Q: The target is a DUF4242 domain-containing protein from a Myxococcales bacterium, or possibly one domain of it: MVVFEVYLTPGANPEELFTRETLEETRAKVMTLEEAERSGLSGFKPTEHPGELRLVMCDDREARFVHMRLEGSGIVSSFRGHEVDAELR

The starting binder is this nanobody: EVQLQESGGGLVQAGGSLRLSCAASGSIEGYDILGWYRQAPGKQREVVAVIFKSGRKFYVDSVKGRFTISRDNAKNTVYLQMNSLKPEDTAVYYCNVNRWSSPNYSEWGKGTLVTVSS

Backbone model:
């Protein structure tokens, strides 16, 4: 699995990060830090404003596609990717 | 920051083997994911195999057990060993490198053609 730490631009709507079609095709999950912790994903600490942080989890197959979407997004101020061994429940 | 050049493509009979090389113009140690992708005529580019910075590997189901990705950091090169080739493996094969930390970076090679005849 891969997790991206994604900081949104201030005032951005998180639902605009991916289309519903893209989420269905990739099975990527977009979570707040709180949602991720409830799902068993831990060890992420905000380095910027926590309310703007989203964790995007995807399968290894989709990692390059998700990276491309984040890099091309007009509502992403910065992001960083991590390999994770845990599967999300 | 780097240029990538693939080599090792060509014409091979079904059941044969090829080894692809992706030579980088600089160090590959700083990249989080390096991989091979392919594009068959009339199809979209798809993942074949990737190797993560940790050494962990991923293969698409259609190539598992037949293809092996590897890297040589001293030579700044990524390899794809392709065994038991099938006509459906016919495609242009592309190398890609990604860095997920700041600054983010992604670069593609020019591609190498693999043709598998039946």
């Amino acid at each position: 699995m891969v997790v991206f730490e994604v900081y949104l631009t201030p005032g951005a709507n998180p639902e605009e990060l991916f289309t519903r079609e893209t989420l269905e095709e990739t099975r990527a999950k977009v979570m707040t830090l709180e949602e991720a912790e409830r799902s068993g994903l831990s060890g992420f600490k905000p380095t910027e404003h926590p309310g703007e942080l989203r964790l995007v989890m995807c399968d290894d197959r989709e990692a390059r596609f998700v990276h491309m979407r984040l890099e091309g997004s007009g509502i992403v101020s910065s992001f960083r990717g991590h390999e994770v061994d845990a599967e999300l429940r | 920051e780097v240029q990538l050049q693939e080599s090792g493509g060509g014409l091979v009979q079904a059941g044969g083997s090829l080894r692809l090389s992706c030579a980088a113009s600089g160090s590959i140690e700083g990249y989080d994911i390096l991989g091979w992708y392919r594009q068959a005529p009339g199809k979209q580019r798809e993942v074949v195999a990737v190797i993560f910075k940790s050494g962990r590997k991923f293969y698409v189901d259609s190539v598992k057990g037949r293809f092996t990705i590897s890297r040589d950091n001293a030579k700044n090169t990524v390899y794809l060993q392709m065994n038991s080739l099938k006509p459906e493996d016919t495609a242009v094969y592309y190398c890609n490198v990604n860095r997920w930390s700041s600054p983010n970076y992604s670069e593609w090679g020019k591609g190498t053609l693999v043709t598998v005849s039946s």

Where do they meet?

A: The nanobody's CDR2 and CDR3 loops, with some framework residues, cover a target helix bearing Asp60, Arg61, Arg64 and His67, and neighboring strands bearing Val2, Phe4 and Glu83. Numbering is sequential along each chain, with no antibody scheme. All structures and binding outcomes here are computed estimates, and none has been measured.

Q: The first round is Phe58→Tyr in CDR2, where the ring rests against the target's Asp60 and Arg61. Does affinity stay intact?

A: No, predicted affinity drops, and the variant has no reliable pose. The added hydroxyl may be hard to accommodate.

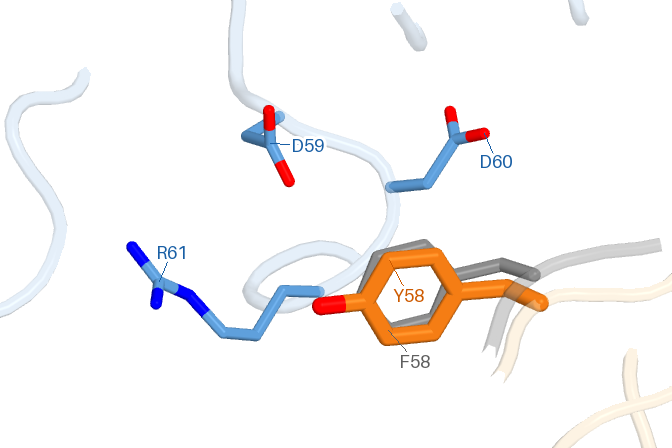
Phe58→Tyr beside target Asp59, Asp60 and Arg61, with the old side chain gray, the new one orange and target residues blue. Here and below, any dashes link polar atoms that lie close in one sampled model; the text counts only contacts that most of the models share.

Q: Asn104 in CDR3 touches the target's Phe79. Does Asn104→Tyr damage the interface?

A: Yes, binding is predicted to suffer, and the placement becomes uncertain. A large ring may not fit where the small amide does.

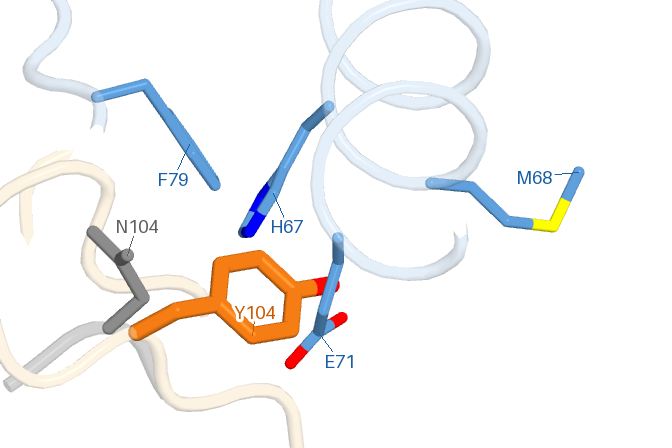
Asn104→Tyr, overlaid on the earlier pose, near target His67, Met68, Glu71 and Phe79.

Q: Would Ser101→Thr, at a CDR3 contact with the target's Arg80, be a step backward?

A: More like standing still, by prediction. Threonine keeps that contact, and its extra methyl seems to add little. The starting design remains the incumbent, the best so far.

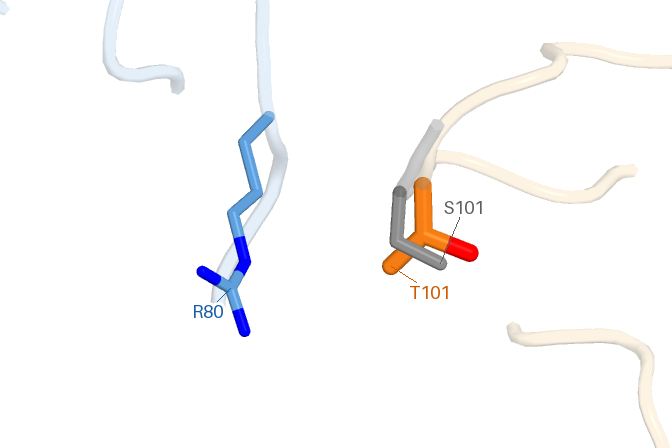
Ser101→Thr next to target Arg80.

Q: Lys53 in CDR2 only grazes the target's Glu83. Does affinity survive Lys53→Gln?

A: No, it falls sharply in the model, with no dependable pose. So light a contact hardly explains that, though the positive charge may help near this acidic patch.

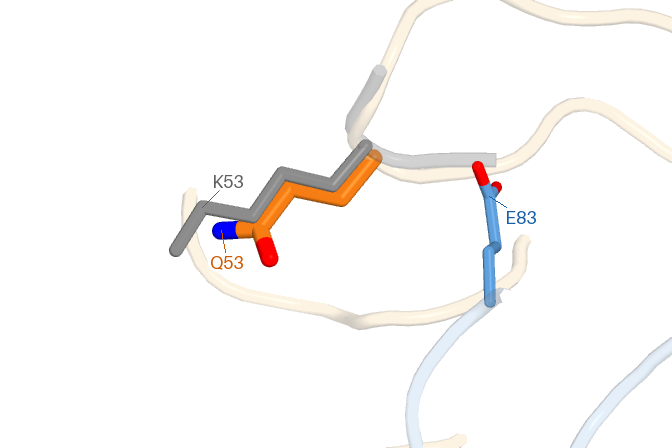
Lys53→Gln with target Glu83.

Q: The binder's Phe52 lies against target Val2, Asp60 and Glu83, and its Asn98 hydrogen-bonds to target His67. Does Phe52→Trp + Asn98→Lys harm the interface?

A: Yes, predicted binding suffers badly, and no convincing complex forms. Both replacements are larger and could crowd the site, but neither can be blamed individually.

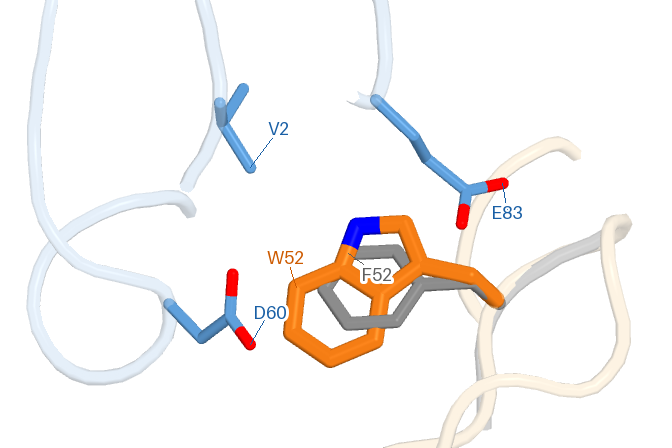
Phe52→Trp, overlaid on the earlier pose, among target Val2, Asp60 and Glu83.

Q: Phe52→Ile + Arg56→Leu changes that same ring and a CDR2 arginine that forms salt bridges with target Asp60 and Glu83. Is it a setback?

A: Yes, a large predicted one, with the docking left unresolved. Leucine cannot pair with acids, which is a plausible cause, although isoleucine may contribute.

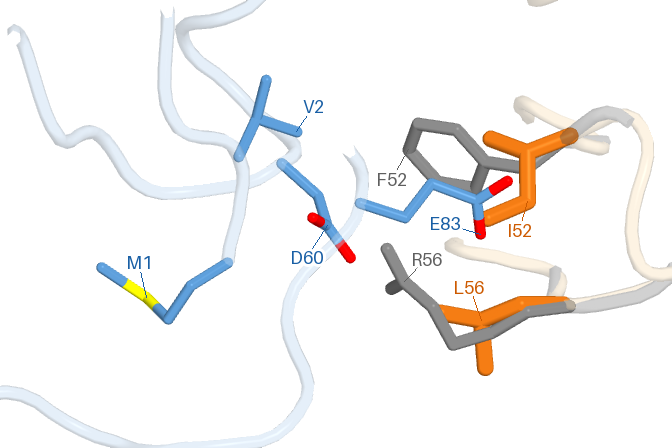
Phe52→Ile + Arg56→Leu, overlaid on the earlier pose, near target Met1, Val2, Asp60 and Glu83.

Q: Ser106 in CDR3 has no consistent contact with the target. Does Ser106→Asp leave affinity intact?

A: Predicted affinity actually increases, and this becomes the incumbent. Asp106 forms a salt bridge with target Arg64 and touches Met68, so the gain probably comes from giving that arginine a charged partner. Binder Val47 also reaches target Arg61, and binder Trp100 reaches Glu83.

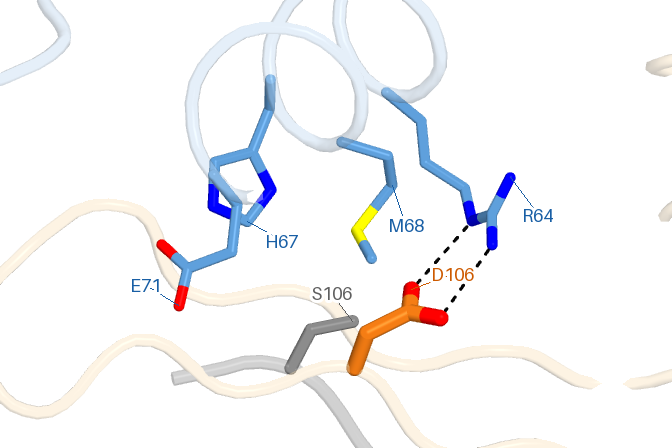
Ser106→Asp facing target Arg64, His67, Met68 and Glu71.

Q: Does Phe52→Leu alone, replacing the ring against target Val2, Asp60 and Glu83, damage the interface?

A: Yes, heavily, according to the prediction. Leucine keeps Asp60 and Glu83 but loses Val2, and the pose shifts. The binder's Asn98 loses its hydrogen bond to His67, and Asp106 its salt bridge to Arg64. In this setting, the smaller side chain seems to unseat the nanobody.

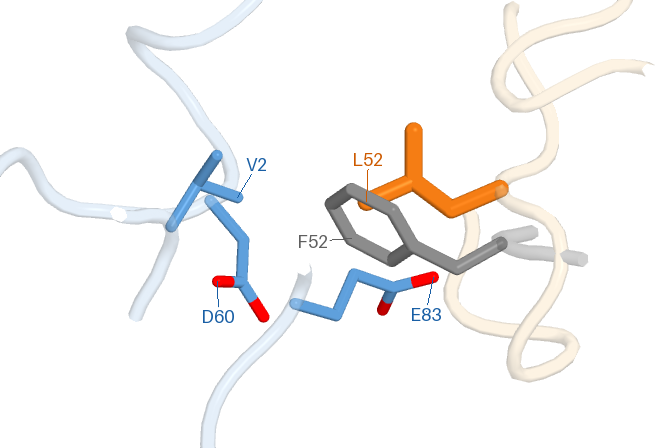
Phe52→Leu among target Val2, Asp60 and Glu83.

Q: The binder's Asp106 pairs with target Arg64 and touches Met68. Would Asp106→Glu be a step backward?

A: Yes, modelled binding worsens. Both contacts persist, but binder Val47 leaves Arg61, and Trp100 trades Glu83 for Ala63. The longer acid may hold the partners in a less favorable alignment.

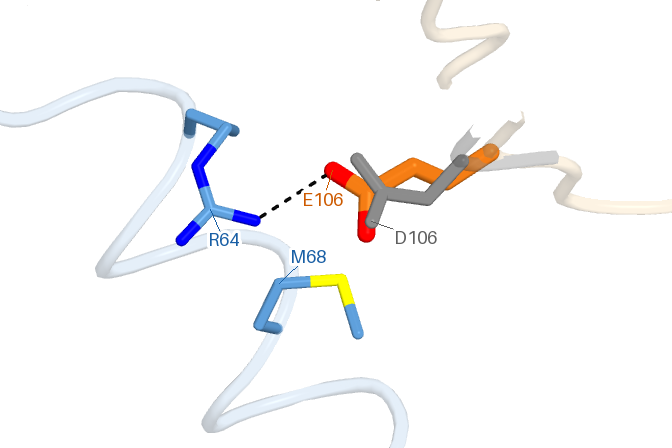
Asp106→Glu with target Arg64 and Met68.

Q: Back at the binder's Phe58, against target Asp60 and Arg61, does Phe58→Glu preserve affinity?

A: No, predicted affinity plunges, and the pose is unsettled. An acid might attract Arg61, but it could also be repelled by target Asp59 and Asp60.

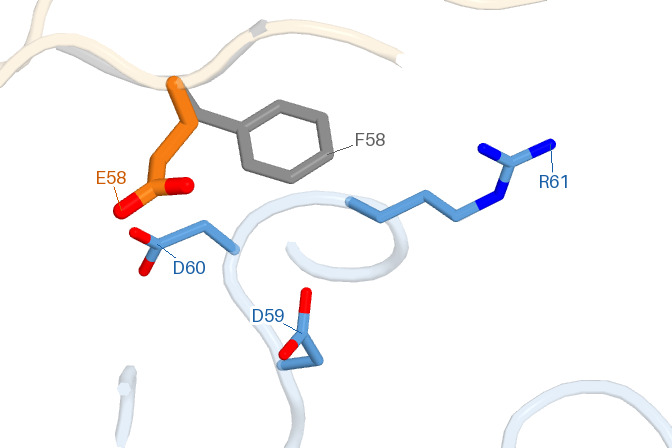
Phe58→Glu, overlaid on the earlier pose, beside target Asp59, Asp60 and Arg61.

Q: Trp100 in CDR3 contacts target Val2, Phe4, His67, Gly81, His82 and Glu83. Does Trp100→Phe hurt?

A: Yes, binding is expected to suffer greatly, and no trustworthy pose emerges. Tryptophan spans the space between helix and strands, which a single ring probably cannot fill.

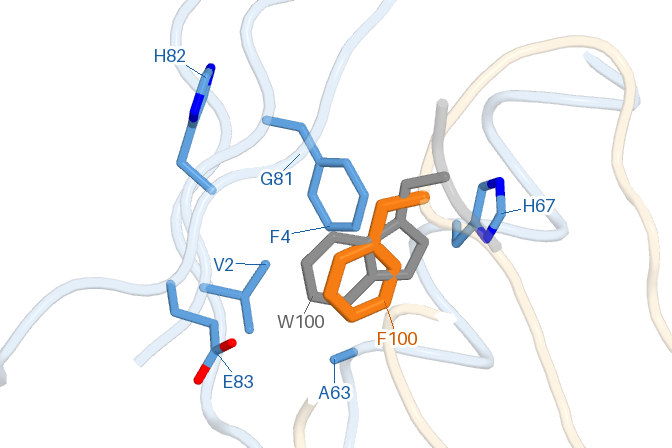
Trp100→Phe amid target Val2, Phe4, Ala63, His67, Gly81, His82 and Glu83.

Q: Is Phe58→Ile, again replacing the binder's ring beside target Asp60 and Arg61, a step backward?

A: Yes, a long one in the prediction, with no clear binding arrangement. Being hydrophobic is apparently not enough here, and isoleucine's branched shape may fit poorly.

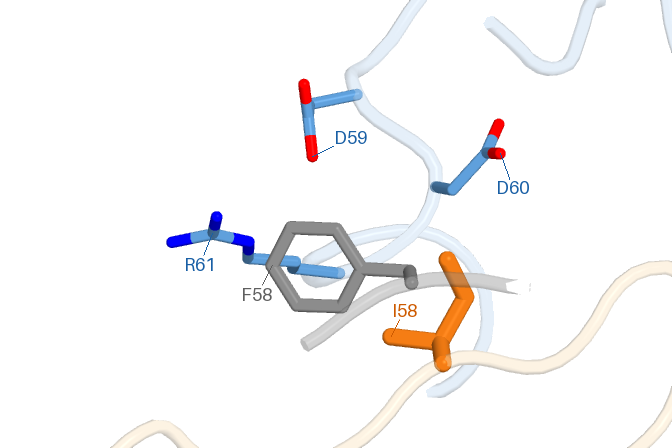
Phe58→Ile beside target Asp59, Asp60 and Arg61.

Q: Ile33 in CDR1 sits against target Ala63 and Arg64, and the binder's Phe52 against Val2, Asp60 and Glu83. Does affinity hold with Ile33→Leu + Phe52→Leu?

A: It actually rises in the model, and the pair joins Asp106 in the incumbent. Leu33 only brushes Asp60, Ala63 and Arg64, while Leu52 contacts Asp60 and Glu83. Binder Lys53 gains a backbone hydrogen bond to Glu83, and Arg56 bonds to the backbone of target Met1 and Val84.

Since Phe52→Leu alone fares badly, Leu33 appears to compensate, perhaps by letting CDR2 settle against the strands. Its effect without Leu52 is unknown.

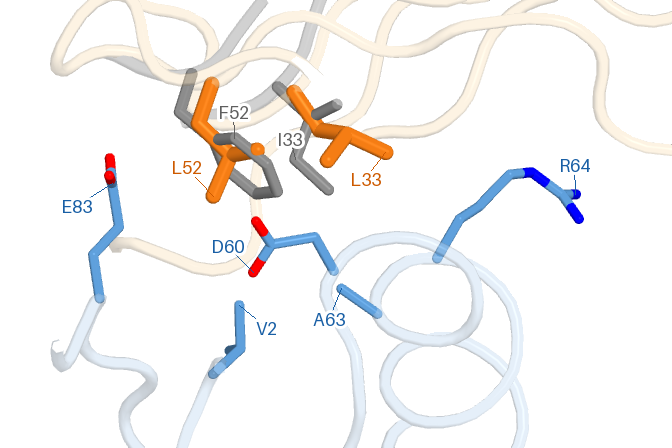
Ile33→Leu + Phe52→Leu near target Val2, Asp60, Ala63, Arg64 and Glu83.

Q: Tyr105 in CDR3 makes only glancing contact with target His67. Does Tyr105→Pro damage the interface?

A: Yes, predicted binding suffers severely, and the model cannot place the binder with confidence. The lost contact is too slight to explain it, but proline may constrain this version of the loop awkwardly.

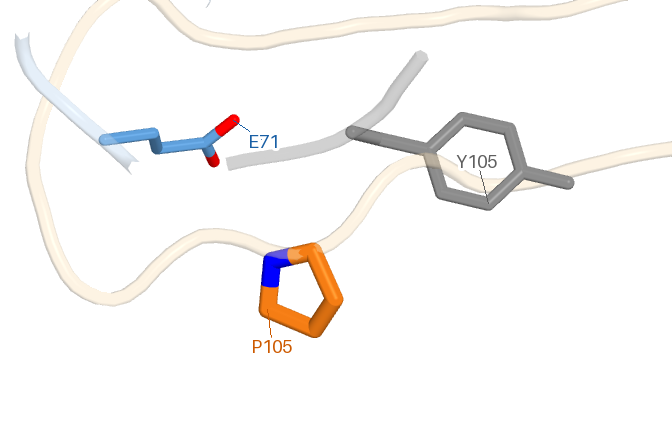
Tyr105→Pro with target Glu71.

Q: The binder's Leu33 skims target Asp60, Ala63 and Arg64. Its Arg56 now bridges to Asp60 and Asp85 and bonds to the backbone of Met1 and Val84. Would Leu33→Arg + Arg56→Ser set things back?

A: Yes, far back by prediction, with no credible pose. Serine cannot reproduce that network, and Arg33 would put a positive charge near target Arg64. Either could be responsible.

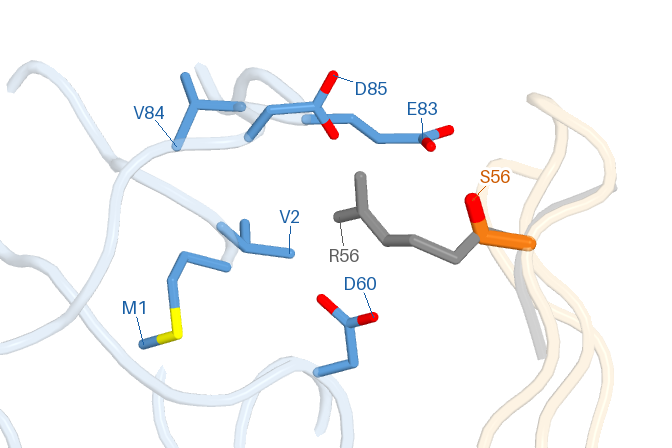
Arg56→Ser, overlaid on the earlier pose, near target Met1, Val2, Asp60, Glu83, Val84 and Asp85.

Q: Asn96 in CDR3 is just within reach of target Arg64. Does Asn96→Glu keep affinity intact?

A: No, computed affinity drops steeply, even though Glu96 forms a salt bridge with Arg64 and binder Tyr37 gains a hydrogen bond there. Meanwhile, the binder loses the links from Val47 to Arg61, Lys53 to Glu83, and Arg56 to Met1. The new pairing seems to come at the expense of the CDR2 side.

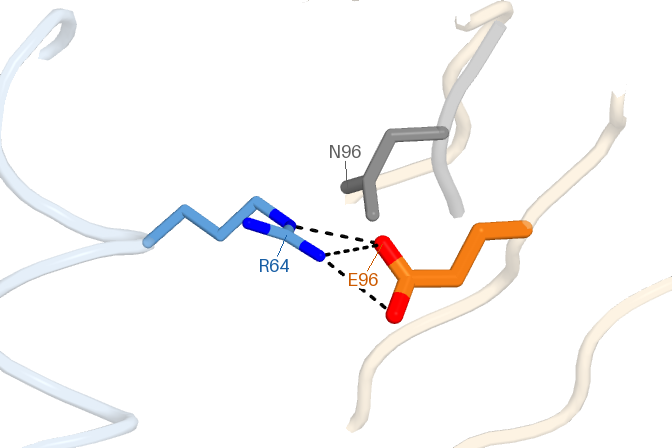
Asn96→Glu facing target Arg64.

Q: In the incumbent, Phe58 leans on target Arg61 but no longer on Asp60. Does Phe58→Asn harm the interface?

A: No, it is predicted to benefit binding, and Asn58 is carried forward. The Arg61 contact stays, while binder Leu33 closes on Ala63, Tyr37 on Arg64, and Val50 on Asp60. A small, neutral, polar residue may let the helix sit closer. The other swaps at 58 predate Leu33 and Leu52, so the preference could depend on those leucines.

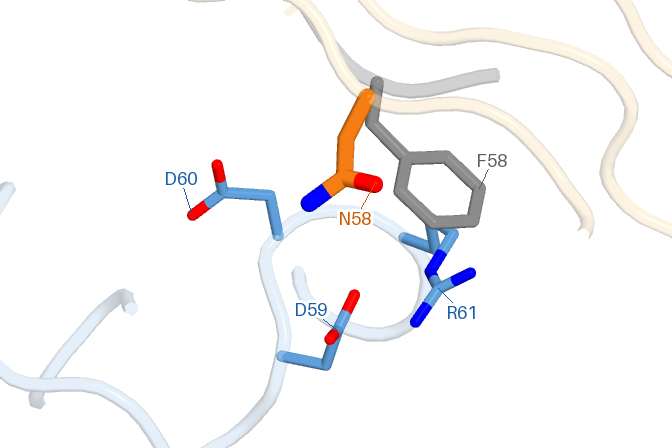
Phe58→Asn beside target Asp59, Asp60 and Arg61.

Q: Arg99 and Tyr105 in CDR3 each touch target His67 lightly. Is Arg99→Ser + Tyr105→Pro a step backward?

A: The prediction is about level, so the incumbent stays. Ser99 still grazes His67 and Pro105 meets target Glu71, but binder Asn104 loses its hydrogen bonds to both. Gains and losses may cancel. Proline's better showing this time could reflect Ser99, Asn58 or both.

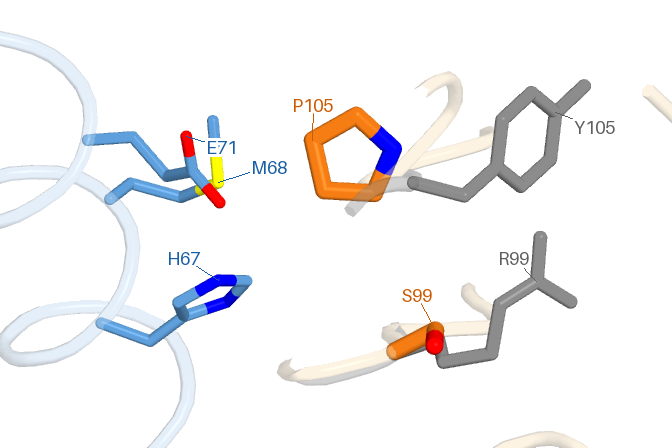
Arg99→Ser + Tyr105→Pro near target His67, Met68 and Glu71.

Q: Pro103 in CDR3 has no lasting target contact. Does Pro103→Lys leave affinity intact?

A: Yes, predicted affinity is essentially unchanged. Lysine finds no steady partner either, probably because this position lies outside the interface, and the swap is not kept.

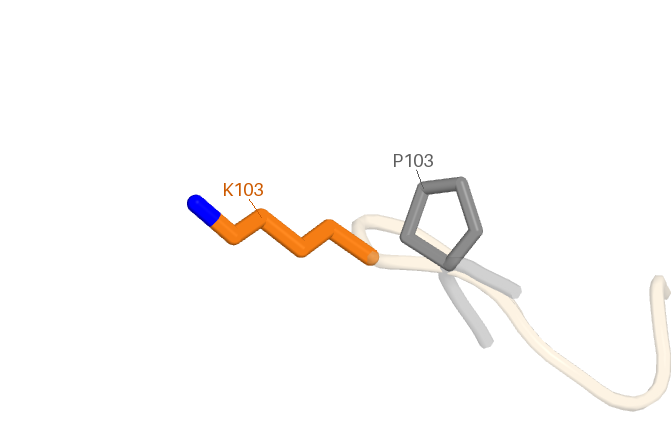
Pro103→Lys, with no target residue close enough to draw.

Q: Which design comes out best overall?

A: The one with Ile33→Leu + Phe52→Leu + Phe58→Asn + Ser106→Asp. It has a confidently modelled interface and is predicted to bind far better than the start: EVQLQESGGGLVQAGGSLRLSCAASGSIEGYDLLGWYRQAPGKQREVVAVILKSGRKNYVDSVKGRFTISRDNAKNTVYLQMNSLKPEDTAVYYCNVNRWSSPNYDEWGKGTLVTVSS

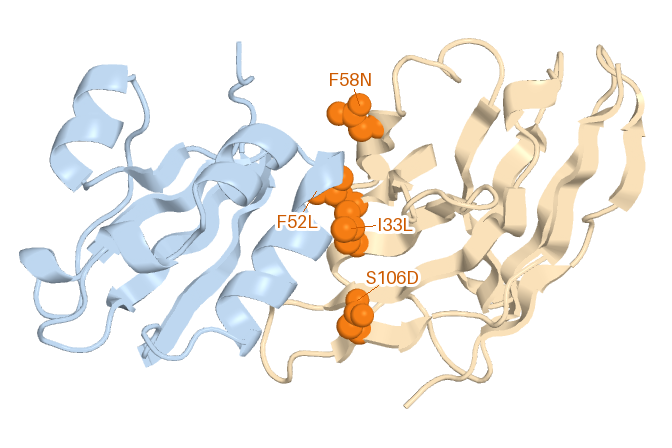
The final complex, with the target pale blue, the binder pale orange and the changed side chains as orange spheres.

Q: What does this target want from a binder?

A: The predictions favor a large aromatic, Trp100, between the target's helix and strands, and a short acid, Asp106, paired with target Arg64. The amides of binder Asn98 and Asn104 supply hydrogen bonds to target His67, with Asn104 also reaching Glu71.

Against the acidic patch of target Asp60, Glu83 and Asp85, they favor a positive, hydrogen-bonding CDR2, with Lys53, Ser54 and Arg56, though Arg56 is only ever swapped alongside another residue. Close fit along the helix seems best served by binder Leu33 and Leu52 together, plus a small neutral amide at 58. Binder positions 101 and 103 look tolerant.

They argue against shrinking Trp100, neutralizing Lys53, lengthening Asp106, placing tyrosine at 104 or introducing Leu52 without Leu33. Tyrosine, isoleucine and glutamate at 58 also fare poorly where tried. And as Glu96 suggests, an extra salt bridge is worth avoiding if it disturbs the rest of the interface.